The target is a WYL domain-containing protein from Methylobacteriaceae: MGFRRFHPGDGPSSRSRRAPAPASDGGVRSVWRTLPLEGRFEVVYEDARGAWTTRTLDARELRLGPGRTLLGGIDRAHGLYRGLRADRIRRLTEPASGTRIETGILDWLLVHAEAQRKARSARIPRRAA

The starting nanobody, numbered sequentially along its chain: QVQLQESGGGLVQAGGSLRLSCAASGRLPRGYSIGWFRQAPGKEREFVAAVQRLFGITYNADSVKGRFTISRDNAKNTVSLQMNSLKPEDTAVYYCAAARILATTVGEYDYWGQGTQVTVSS

All structures and binding outcomes here are computed predictions, not experimental measurements.

The first candidate is L102F in the binder's CDR3, where leucine makes a backbone hydrogen bond with target G67. Predicted affinity is essentially unchanged. Phenylalanine keeps that bond, which needs no particular side chain, while binder F47, Y59 and T104 lose contact with target V28. The starting design remains the running best.

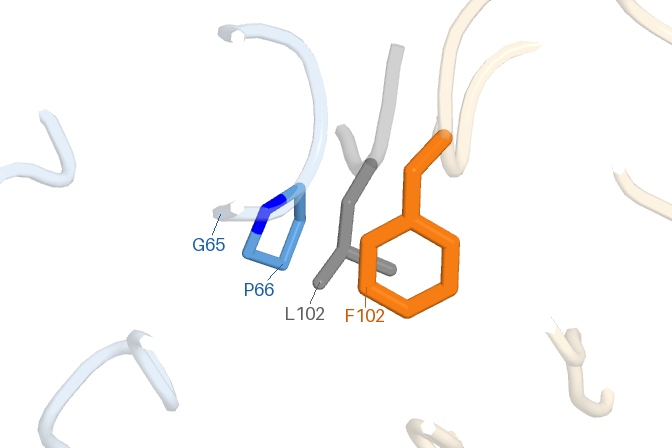
L102F beside target G65 and P66, with the old side chain gray, the new one orange and target residues blue. These views use one predicted model apiece and draw its polar contacts as dashes; the description keeps to bonds found in a majority of the models.

G31N/I57Q changes a CDR1 glycine whose backbone bonds to target D107 and a CDR2 isoleucine lying against target R33. The pair is expected to hurt badly. No reliable bound arrangement emerges, so neither swap can be singled out.

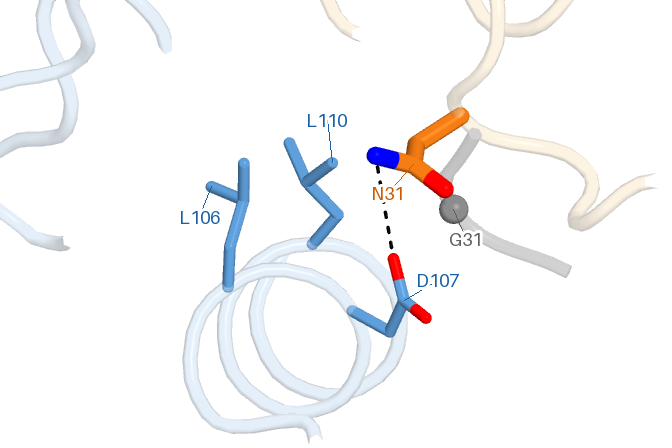
G31N near target L106, D107 and L110.

G31S/F55V/Y59R alters the same glycine and two CDR2 aromatics. F55 rests on target L35 and helix residues L110, A113, E114 and R117, while Y59 covers target V28, V31, G65 and P66 and bonds to the V31 backbone. Predicted affinity decreases sharply. The binder's placement becomes uncertain, plausibly because much nonpolar surface is gone.

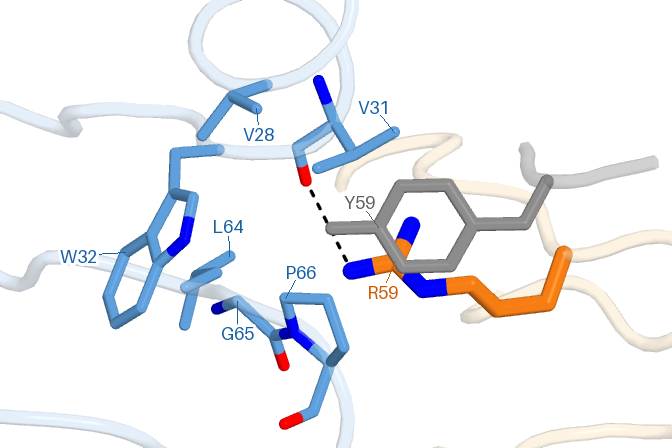
Y59R among target V28, V31, G65 and P66.

In P29M/I57L/I101L, the outgoing residues touch target D107, R33, and the G67/L106 patch, respectively. The modelled interaction gets much weaker. All three swaps stay nonpolar, yet the complex is poorly defined, hinting that shape matters at one or more of these sites.

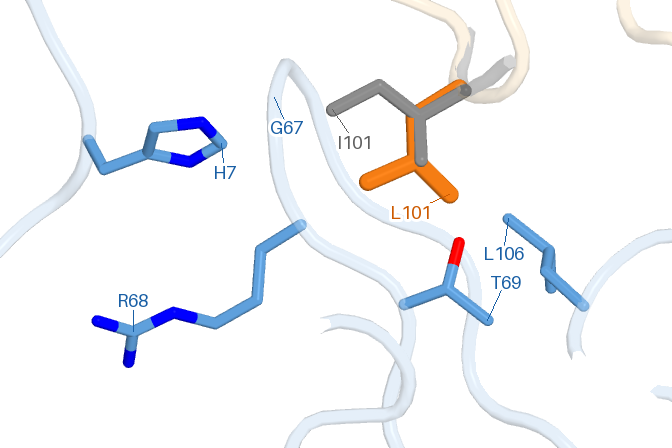
I101L overlaid on the running best's pose, near target G67, R68 and L106.

Next comes F55V alone, replacing the ring between target L35 and the helix. It is predicted to diminish binding greatly. No dependable docking remains, and valine is probably too short to span this site. This swap could by itself account for the G31S/F55V/Y59R result.

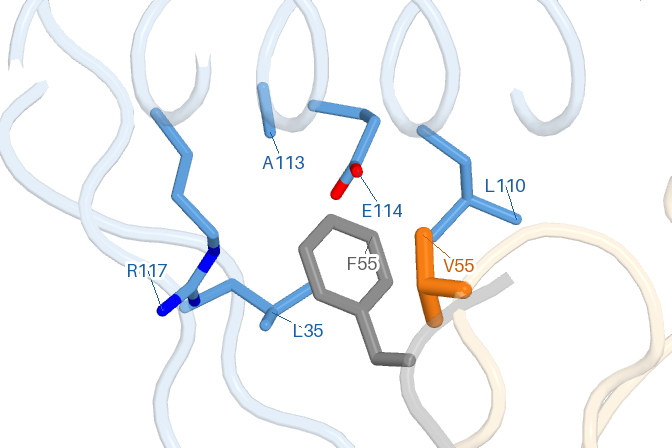
F55V facing target L35, L110, A113, E114 and R117.

Y59W/R100K changes the tyrosine over target V28, V31, G65 and P66, along with a CDR3 arginine that grazes target L106. Predicted affinity increases. Tryptophan retains the V31 backbone bond and the contacts with G65 and P66, while lysine still only brushes L106. The broader ring may suit this loop surface, although the swaps are not separated. Both enter the running best.

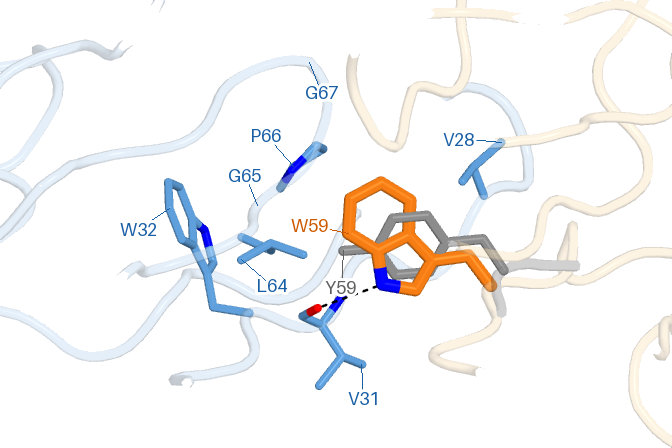
Y59W beside target V28, V31, G65 and P66.

L54F/I57F/L102I replaces a leucine on target L110, V111 and E114, the isoleucine on target R33 and the leucine bonded to target G67. The modelled interaction weakens greatly. F54 keeps the same partners, F57 adds target L35 and L64, and I102 adds G65. Binder T58 and W59 also reach target R33, but binder R30 loses its backbone bond to D107 and its salt bridge with E114. The added bulk may pull CDR1 off the helix.

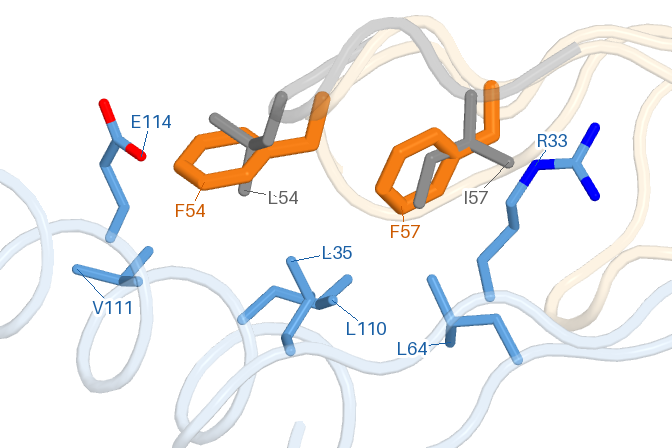
L54F and I57F with target R33, L35, L64, L110, V111 and E114.

R30K/G31S swaps both CDR1 residues whose backbones bond to target D107, including the arginine paired with target E114. This is expected to hurt considerably. Serine bonds to D107 and touches target L110, but lysine finds no lasting partner. Keeping the positive charge is apparently not enough to preserve this loop's hold.

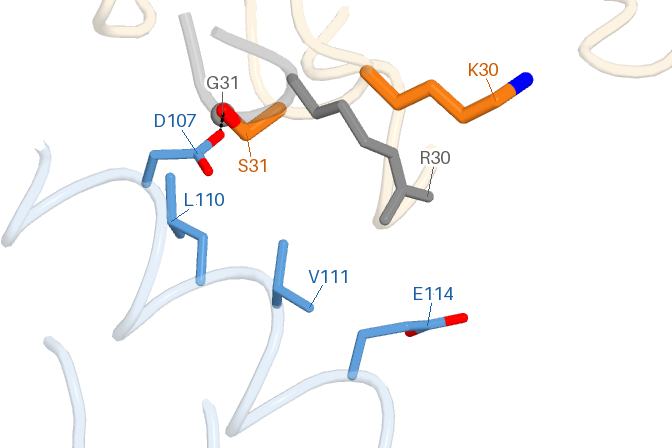
R30K and G31S near target D107, L110, V111 and E114.

L102F returns, now alongside W59 and K100, with the leucine still bonded to the backbone of target G67. This time it is predicted to boost binding. The ring takes over target G65 and P66 from W59, which now lies against target R33. Binder T58 gains a backbone bond to R33, and I57 reaches target L35. The two aromatics seem to divide the surface between them, which could explain the different outcome. F102 joins the running best.

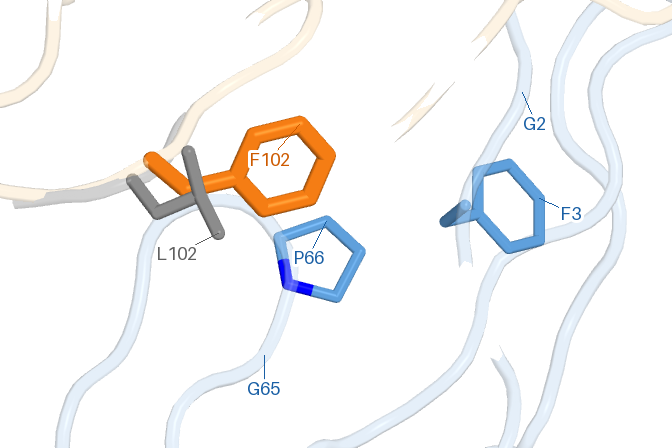
L102F with target G2, F3, G65 and P66.

L54Y/F55Y/I101M changes the two CDR2 residues against the target helix and the isoleucine touching target G67, R68 and L106. Predicted affinity falls steeply. With no trustworthy arrangement to inspect, one possibility is that the new hydroxyls are costly to bury.

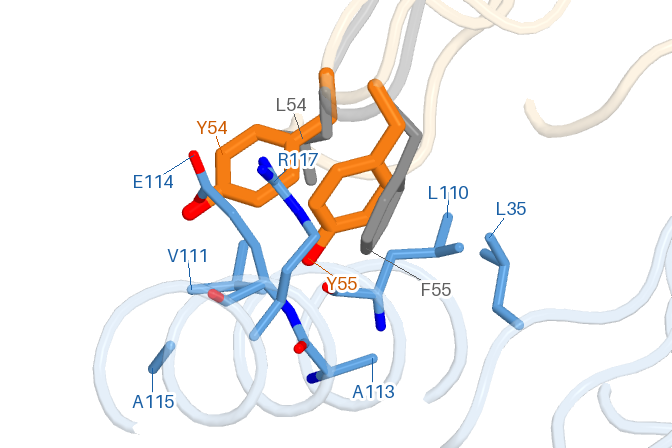
L54Y and F55Y overlaid on the running best's pose, near target L35, L110, V111 and E114.

In Y32Q/I57T/F102L, the tyrosine only skims target D107, the isoleucine covers R33 and L35, and the phenylalanine covers G65 and P66. The modelled interaction gets far weaker. The binder has no clear placement. Reversing L102F probably contributes, as may the smaller, more polar residue at 57.

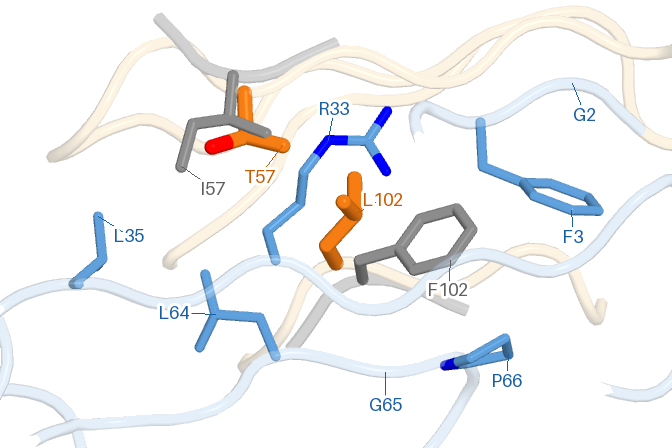
I57T and F102L overlaid on the running best's pose, near target R33, L35, G65 and P66.

R30W/L54F/T58D replaces the arginine paired with target E114, the leucine on the target helix and the threonine whose backbone bonds to target R33. The combination is predicted to diminish binding severely. The docking is unresolved. L54F also appeared in an earlier large loss, but again has company.

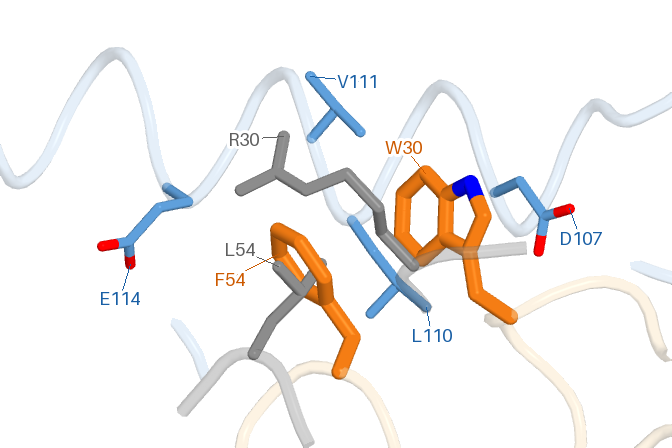
R30W and L54F near target D107, L110, V111 and E114.

G31L on its own replaces the glycine bonded to target D107. Predicted affinity decreases substantially. Leucine touches D107 and target L110, but the backbone bond disappears. With its present neighbours, the loop may have trouble accommodating a side chain here.

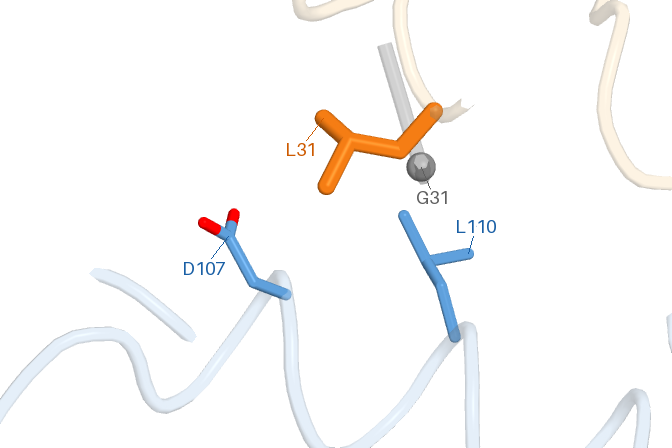
G31L against target D107 and L110.

W59Y/T104S changes the tryptophan on target V31 and R33 and a threonine just reaching target V28. It is expected to hurt. Tyrosine keeps only V31, and serine makes faint contact with target V28 and P66. Binder T58 loses its R33 bond, and F102 leaves G65 and P66. This fits the idea that W59 and F102 work together, though T104S may contribute.

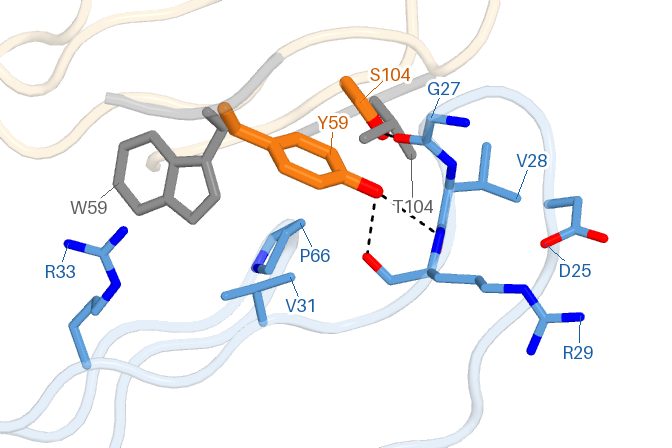
W59Y and T104S near target V28, V31, R33 and P66.

G31L/S33T/R53W combines the swap at the D107-bonded glycine with changes to two binder residues that have no persistent target contact. The modelled interaction gets stronger. The binder repositions, L31 rests on target D107, and K100 forms a salt bridge with that aspartate. Binder R30 gives up its salt bridge with target E114, L54 leaves V111, and I101 leaves L106. Neither T33 nor W53 holds the target steadily, so one or both may reshape the loops in a way that accommodates L31. All three swaps pass into the running best.

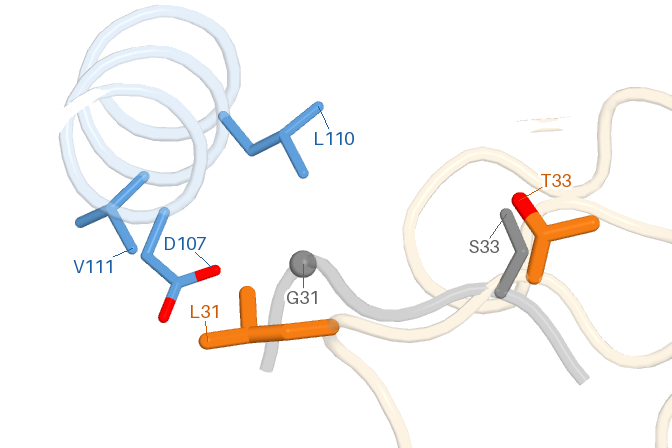
G31L and S33T near target D107, L110 and V111.

E108Q neutralizes a CDR3 glutamate with no regular target partner. Predicted affinity holds about level. Glutamine only grazes target G67, suggesting that this charge matters little, and the swap is not kept.

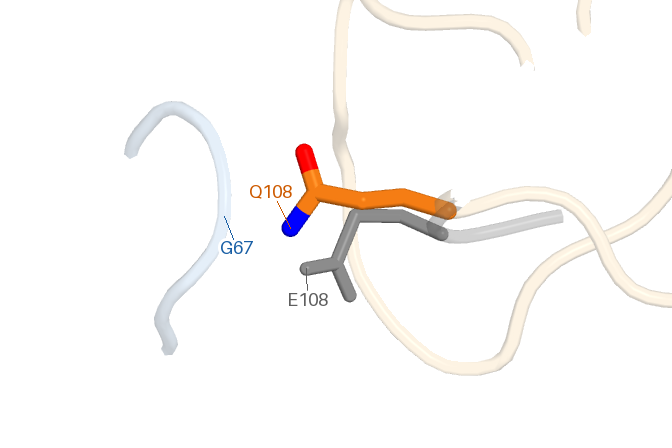
E108Q near target G67.

A103G trims a CDR3 alanine at the edge of target P66 and G67. It is expected to make little difference. Glycine stays just as peripheral, and although binder I101 regains target R68 and L106, the running best stands.

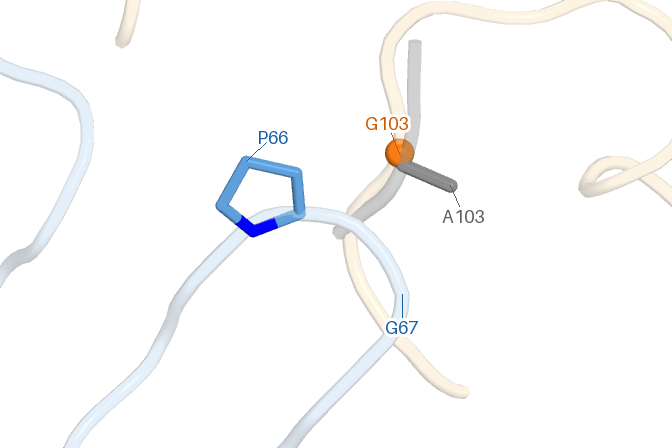
A103G beside target P66 and G67.

L54S/F55L/I101L changes the leucine on target L110 and E114, the ring between target L35 and the helix, and the isoleucine on target G67. Predicted affinity drops sharply. No convincing complex forms in the model. Shrinking both CDR2 side chains probably strips away helix contact, in line with F55V.

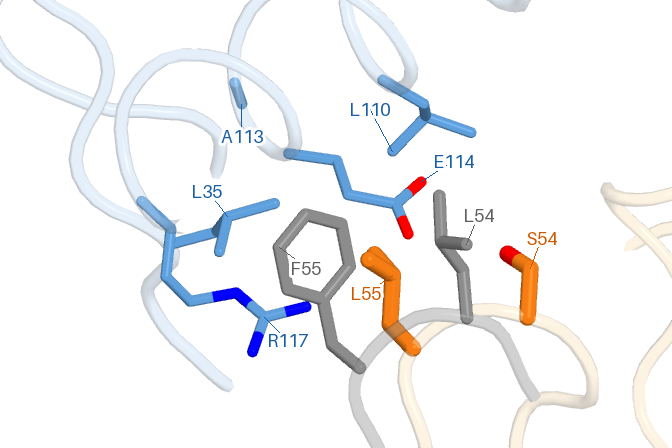
L54S and F55L near target L35, L110, A113, E114 and R117.

The overall best carries G31L/S33T/R53W/Y59W/R100K/L102F. It has a confidently modelled interface and is predicted to bind far better than the start: QVQLQESGGGLVQAGGSLRLSCAASGRLPRLYTIGWFRQAPGKEREFVAAVQWLFGITWNADSVKGRFTISRDNAKNTVSLQMNSLKPEDTAVYYCAAAKIFATTVGEYDYWGQGTQVTVSS

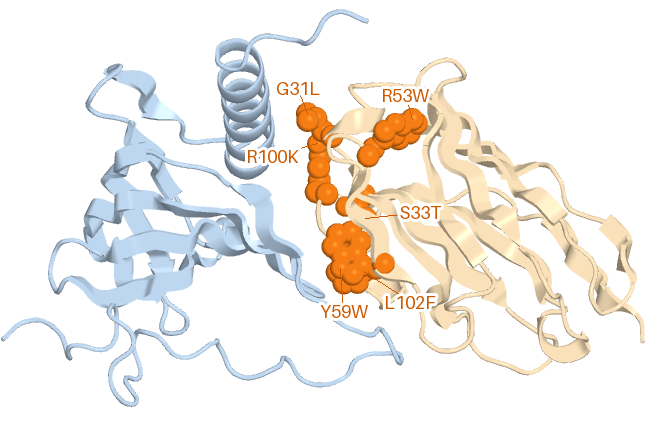
The final complex, with the target pale blue, the binder pale orange and side chains that differ from the start as orange spheres.

The predictions favor a binder that covers the target's helix and neighbouring strands and loops with well-fitted, mostly nonpolar side chains. CDR2 carries much of this, with leucine at 54 on target L110 and E114, phenylalanine at 55 between L35 and the helix, and isoleucine at 57 on R33 and L35. Tryptophan at 59, over target V28, V31, R33 and L64, is favored together with phenylalanine at 102 on G65 and P66, beside isoleucine at 101 on G67.

Polar contacts complete the modelled interface. The backbones of binder 58 and 102 bond to target R33 and G67, binder D62 and T104 hold the target loop from D25 to R29, and a positive side chain at 100 pairs with target D107.

The clearest things to avoid are shrinking F55 to valine and introducing L31 without its accompanying S33T/R53W swaps. Every candidate altering 54, 57 or 101 also lowers predicted affinity, though always with other swaps present. Binder positions 103 and 108 appear tolerant of small changes.